Q: How can a binder grip a helical surface where hydrophobic side chains lie among arginines and acidic residues? It has to cover the greasy parts without burying unpaired charges. Here the surface belongs to a MerR family transcriptional regulator from Oxalobacteraceae, and the binder is a nanobody.

The target sequence is: MNTDTTQWIILDDSSVCSAQHLIDVSGLSHAELERLIEAGTIVPVEQNAPPVTFSLRYVAIASTARRLRDDFELDVNGMVLALTLLRRIDEMEEQLAAARAQLGQITGTQA

The starting nanobody is: QVQLVESGGGLVQPGRSLRLSCAASGYTISNKFVAWYRQAPGKQRELVASIENDGRQLYADSVKGRFTISRDNGKNTVYLQMNSLKPEDTAVYYCNVIFYDYWGQGTQVTVSS

Folding the sequences together gives this model.
């Protein structure tokens, strides 16, 4: 049994947070967070393992959702749509960057 | 394959400045949502600042007016300029690409006389 693996797993526990933590730091209401979870916009680490925890990256996502709600007067459905579209844009930007890199190799390496 | 590498931390006196860098490899950081977090000893990791795909910025109340997040797309790097540093800013600082679970290893900032 390797004790180093156990110590690493314990250190990784600091990368998750509770639903209450997300509410406290993001400025979303409890009801808004519940709706984002139900919509699959914010996904817990393990849905059937109480206590329910979330990757800490969701702090920034929840805070972004709150800012968008406030700036554009969105309801929850608007926040779900906005976050879905923003994630899709990120994915498409990565696909475009990869395609441009491959094209640059083709045009630069005609031998 | 995706790596984020934070740098620029160190030991500084109160009132001084530091500039942190988050350099990405295997991922294009331009026009992306990127955030800086920090974790002080014995405290939970907290959001410090984020920069959105169009350059809009969000700051925690505790750092507004002192810290500035920025991006250099040509260098695939996001920066956190930290002015007027206080002992309360002592922490490990991490960057994160917010739509993915990509984190750097962190860089230590210690503000102490």
């Amino acid at each position: 049994m390797n004790t180093d693996t156990t110590q690493w797993i314990i250190l990784d526990d600091s990368s998750v947070c509770s639903a209450q933590h997300l509410i406290d730091v993001s400025g979303l209401s409890h009801a808004e967070l519940e709706r984002l979870i139900e919509a699959g916009t914010i996904v817990p680490v393990e849905q059937n393992a109480p206590p329910v925890t979330f990757s800490l990256r969701y702090v920034a996502i929840a805070s972004t959702a709150r800012r968008l709600r406030d700036d554009f007067e969105l309801d929850v459905n608007g926040m779900v749509l906005a976050l879905t579209l923003l994630r899709r844009i990120d994915e498409m930007e990565e696909q475009l960057a990869a395609a441009r890199a491959q094209l640059g190799q083709i045009t630069g390496t005609q031998a | 394959q995706v790596q984020l590498v934070e740098s620029g931390g160190g030991l500084v006196q109160p009132g001084r400045s530091l500039r942190l860098s988050c350099a990405a490899s295997g991922y294009t950081i331009s026009n992306k949502f990127v955030a800086w977090y920090r974790q002080a000893p014995g405290k939970q990791r907290e959001l410090v600042a984020s920069i959105e795909n169009d350059g809009r910025q969000l700051y925690a109340d505790s750092v507004k007016g002192r810290f500035t997040i920025s991006r250099d797309n040509g260098k695939n790097t996001v920066y956190l300029q930290m002015n007027s540093l206080k002992p309360e800013d002592t922490a490990v600082y991490y960057c994160n690409v917010i739509f993915y679970d990509y984190w750097g290893q962190g860089t230590q900032v210690t503000v102490s006389s």

A: All the structures and binding effects we discuss are computed, not measured. Numbering runs sequentially along each chain, without an antibody scheme. Each design is compared with the baseline, meaning the best design so far.

Q: In the binder's CDR3, I98 rests against the target's A60 and I61. Does I98E reduce affinity?

A: Yes, predicted affinity falls sharply, and no reliable bound arrangement emerges. A carboxylate is probably costly to bury against these nonpolar residues.

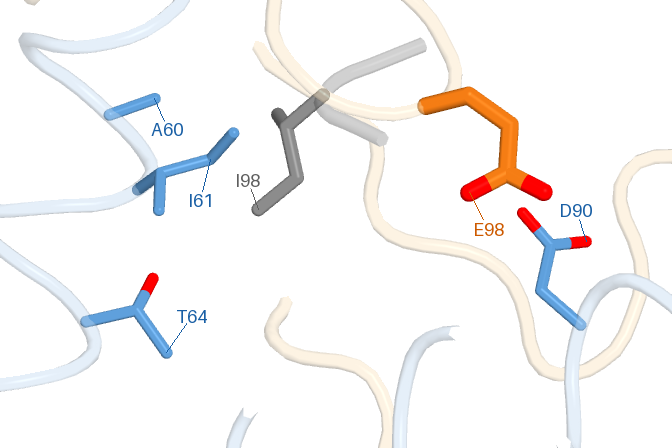
I98E is overlaid on the baseline pose near target A60, I61, T64 and D90, with the old side chain gray, the new one orange and target residues blue. These views use one predicted model apiece and draw its polar contacts as dashes; a bond that most other predictions lack is treated as absent in the text.

Q: E52, in CDR2, forms a salt bridge with target R67. Is E52T harmful or helpful?

A: Very harmful, the prediction says, and the binder's placement becomes uncertain. Threonine is short and neutral, so losing the charge pair is the likely cause.

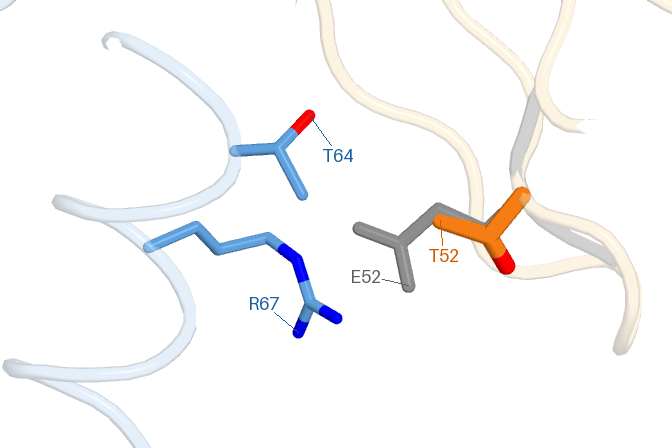
E52T is overlaid on the baseline pose beside target T64 and R67.

Q: F99, in CDR3, lies against target L86, R87 and D90. Would F99Q be a step backward?

A: Yes, modelled binding worsens greatly, with no dependable pose. Polar glutamine presumably cannot replace the ring's broad packing surface.

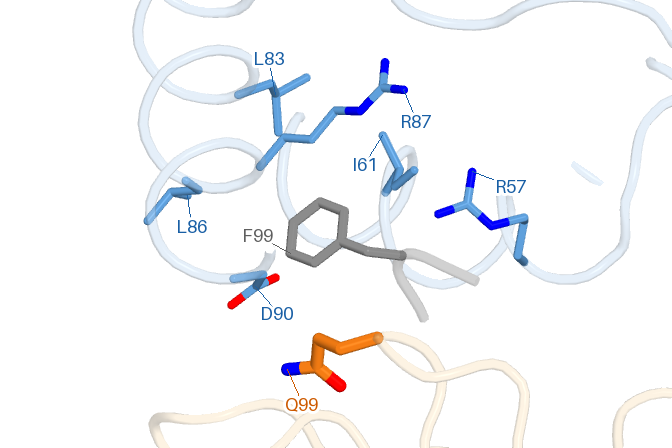
F99Q is shown with target I61, L83, L86, R87 and D90.

Q: E52L puts leucine in place of the glutamate paired with target R67. Is this predicted to be the better binder?

A: No, it is predicted to be far worse, and its docking is unresolved. Hydrophobic bulk seems no substitute for the charge.

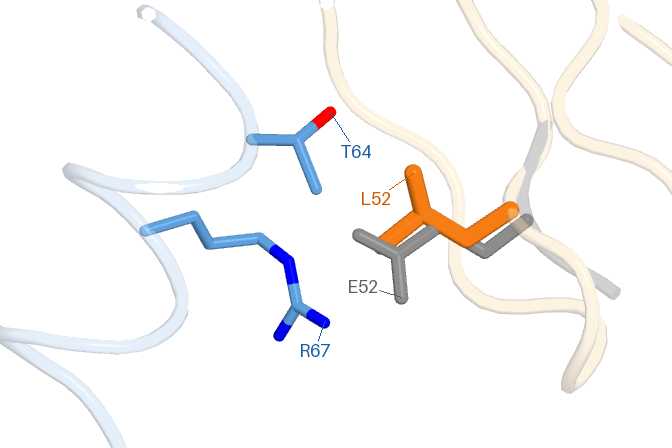
E52L is superimposed on the baseline pose near target T64 and R67.

Q: E52Y swaps that same salt-bridging glutamate for an aromatic ring. Assess whether it damages binding.

A: It does; predicted binding suffers badly, and no convincing complex forms. Small, aliphatic and aromatic neutral replacements all fare alike, which points to a need for the acid.

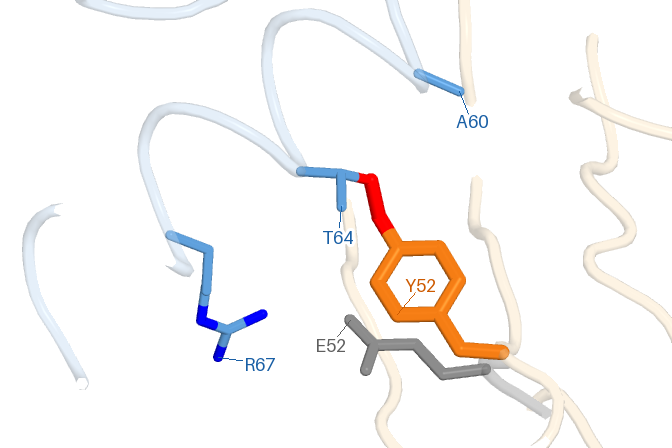
E52Y appears with target A60, T64 and R67.

Q: Summarise the consequence of F99M, which replaces the ring lying on target L86, R87 and D90.

A: Greatly reduced binding is predicted, without a trustworthy pose. Methionine is hydrophobic but flexible, so the position may need a flat, rigid side chain.

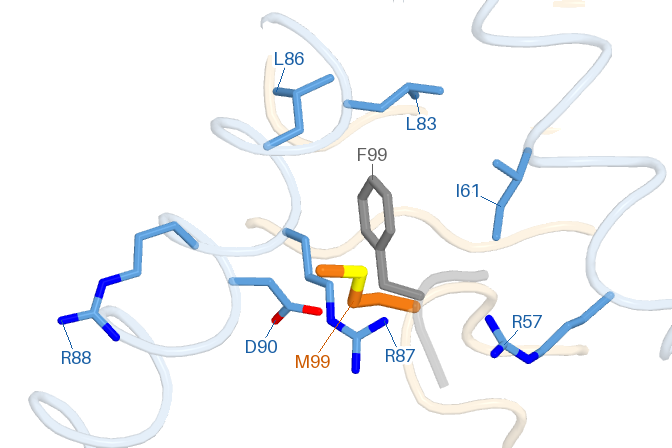
F99M is overlaid on the baseline pose among target I61, L83, L86, R87 and D90.

Q: D101, in CDR3, hydrogen-bonds to target S55 and leans on R57. Does D101Q reduce affinity?

A: Yes, computed affinity decreases, and the binding geometry is uncertain. A short acid probably suits the neighbouring serine and arginine better than a longer, neutral amide.

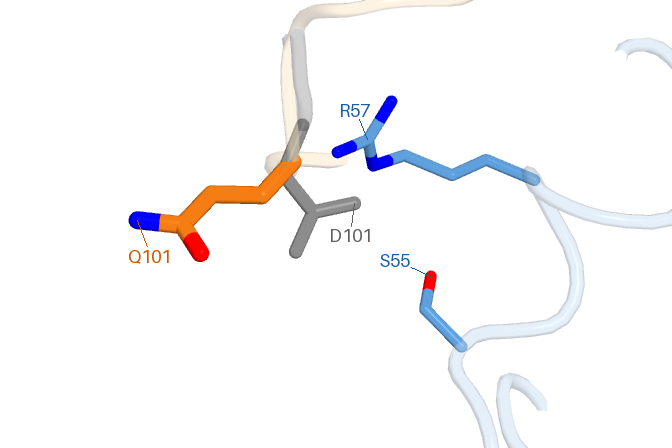
D101Q is shown beside target S55 and R57.

Q: K32, in CDR1, lies against target D90 and forms salt bridges with D90 and E94. Is K32H harmful or helpful?

A: Neither, apparently: predicted binding is about the same. Histidine loses the salt bridges but contacts D90 and E93, which may compensate. The baseline keeps lysine.

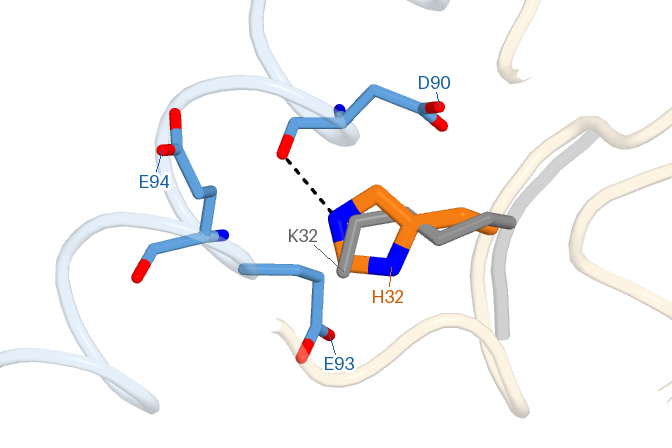
K32H appears with target D90, E93 and E94.

Q: Its neighbour F33 touches target T64 and L86. Would F33H be a step backward?

A: No, the prediction is more like standing still. Histidine keeps L86 and meets D90, hydrogen-bonding to it through both backbone and side chain, while binder K32 gains contact with target E93. These gains may offset the lost T64 contact. The starting design remains the baseline.

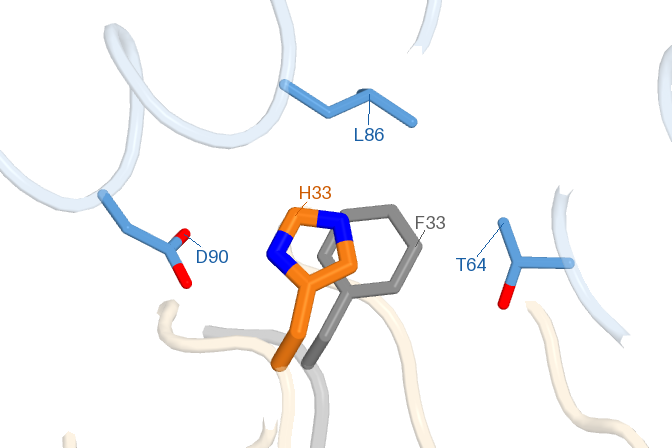
F33H is drawn with target T64, L86 and D90.

Q: F99W changes the ring that sits against target L86, R87 and D90. Is this predicted to be the better binder?

A: Yes, predicted better, and it becomes the baseline. Tryptophan keeps those contacts, reaches target I61 and makes a backbone hydrogen bond to R57. Binder N53 and the backbone of F33 gain hydrogen bonds to target D90, and binder K32 meets E93, though F33 leaves L86. Given the glutamine and methionine results, a broad aromatic face probably fills this space best.

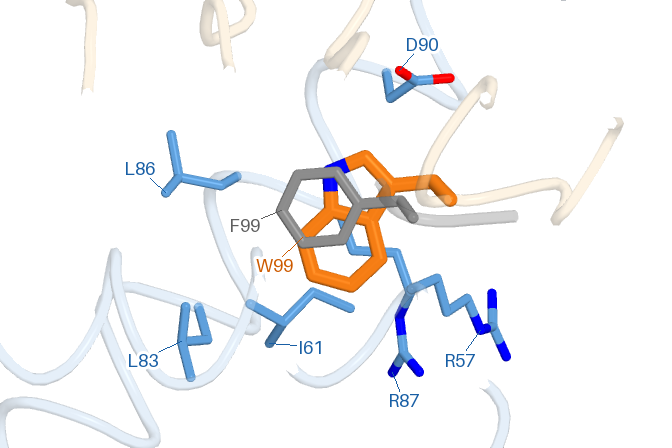
F99W is shown among target R57, I61, L83, L86, R87 and D90.

Q: In this baseline, T28 of CDR1 rests on target A97. Assess whether T28W damages binding.

A: It does; modelled binding suffers. Tryptophan finds no lasting contact, binder K32 stops packing against target E94, and framework Y37 loses its hydrogen bond to the target's A60 backbone. The bulk may shift how the binder sits.

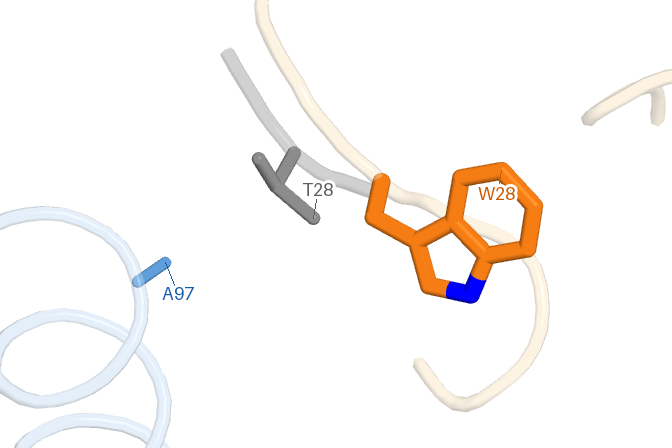
T28W appears with target A97.

Q: Binder F33 now touches target A60 and makes a backbone hydrogen bond to D90. Summarise the consequence of F33L.

A: Reduced binding is expected. Leucine only grazes D90, while binder T28 loses its packing with target A97, and K32 with E93 and E94. Since histidine is tolerated in the starting design, a flat ring may help position CDR1.

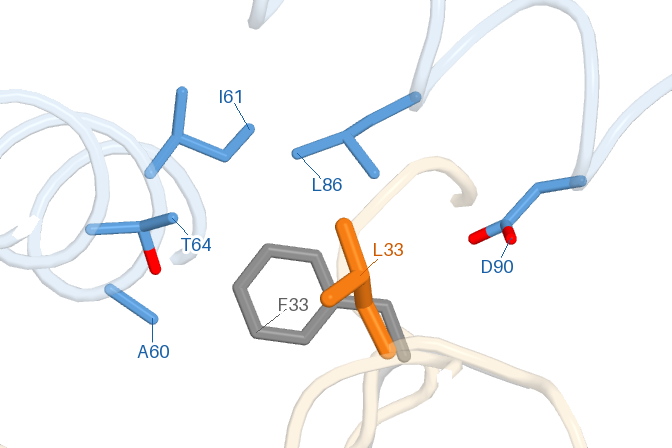
F33L is drawn with target A60, I61, T64, L86 and D90.

Q: R56, in CDR2, lies against target R67, bringing two positive charges together. Does R56S reduce affinity?

A: No, predicted affinity seems steady. Serine hardly reaches R67, binder L58 picks up contact with it, and binder T28 loses target A97. Relief from repulsion may balance lost packing. The edit is not carried forward.

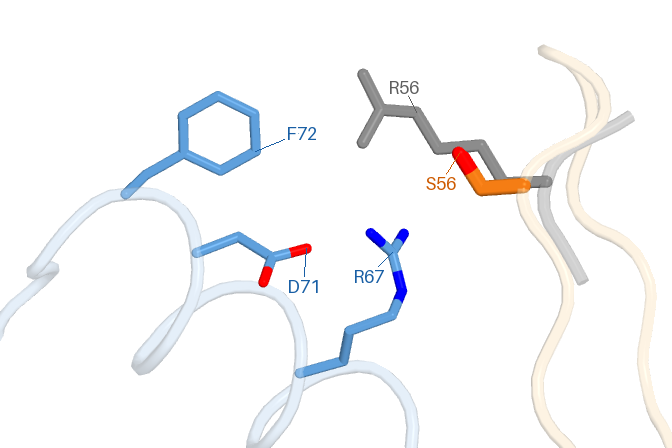
R56S is shown near target R67, D71 and F72.

Q: N31, in CDR1, contacts target E93. Is N31D harmful or helpful?

A: Harmful, by prediction. Aspartate puts a negative charge next to E93, so repulsion is the likely reason. Binder Q39 gains a hydrogen bond to target S14, but binder T28 loses A97.

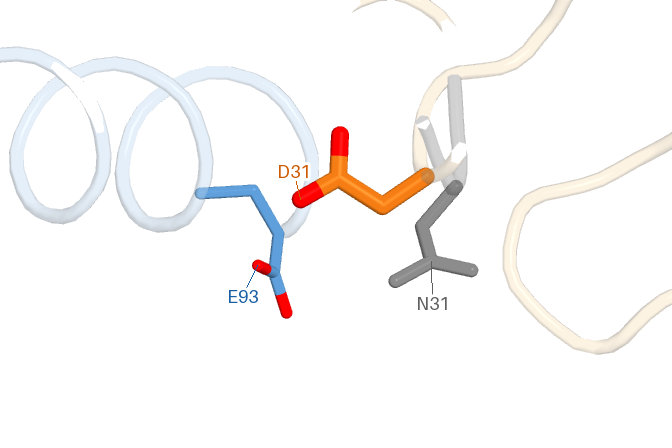
N31D appears beside target E93.

Q: Y100, in CDR3, only brushes target R57, D90, E91 and E94. Would Y100V be a step backward?

A: No, it is a predicted step forward, and it joins F99W in the baseline. Valine merely skims R57, so the contacts don't explain the gain. Perhaps a compact, branched residue suits the loop's shape.

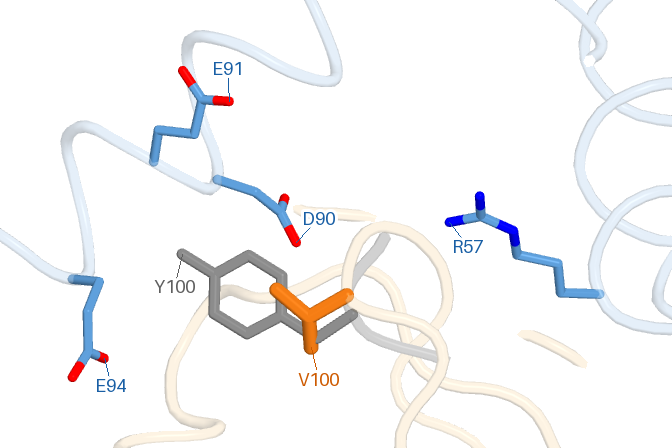
Y100V is drawn with target R57, D90, E91 and E94.

Q: Binder I98 now touches target R57, A60 and I61, with a backbone hydrogen bond to R57. Is I98P predicted to give the better binder?

A: Yes, predicted better, and the edit is kept. Proline retains the hydrogen bond but packs only against I61, while binder Y37 gains contact with target V59. Proline may hold the loop in its bound shape while staying nonpolar, unlike glutamate.

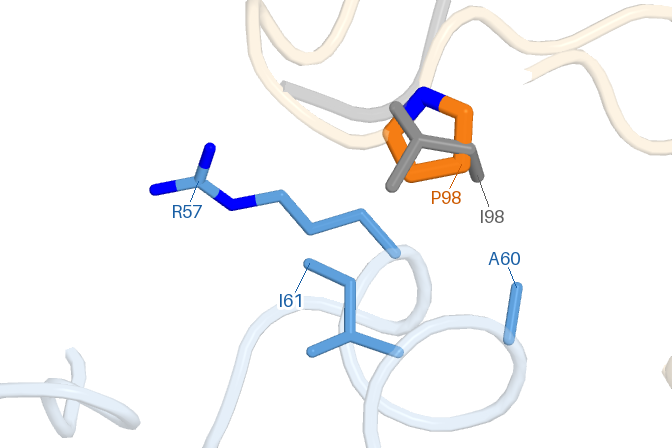
I98P is shown with target R57, A60 and I61.

Q: Which design is best overall?

A: The one carrying I98P+F99W+Y100V. It is predicted to bind far better than the start, and its interface is modelled with confidence.

Its sequence is: QVQLVESGGGLVQPGRSLRLSCAASGYTISNKFVAWYRQAPGKQRELVASIENDGRQLYADSVKGRFTISRDNGKNTVYLQMNSLKPEDTAVYYCNVPWVDYWGQGTQVTVSS

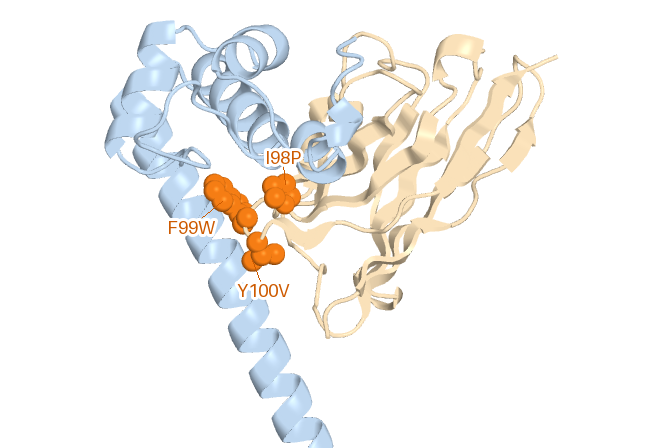
The whole final complex shows the target in pale blue and the binder in pale orange, with the side chains of I98P+F99W+Y100V as orange spheres.

Q: What does this target want from a binder?

A: The predictions favor a large aromatic at binder position 99, against target I61, L83, L86, R87 and D90, flanked by compact nonpolar residues: proline at 98 and valine at 100. They also favor acids facing the target's arginines, with E52 at R67 and D101 at R57 and S55. A flat ring seems preferred at binder position 33, while 32 and 56 tolerate the replacements tried. Framework Y37, R45, L47 and W103 together cover target L56, V59 and A60, though no edit tests them.

The predictions argue against neutralising binder position 52 or 101, burying an acid at 98, removing the ring at 99, adding a bulky side chain at 28, or placing a negative charge at 31, beside target E93.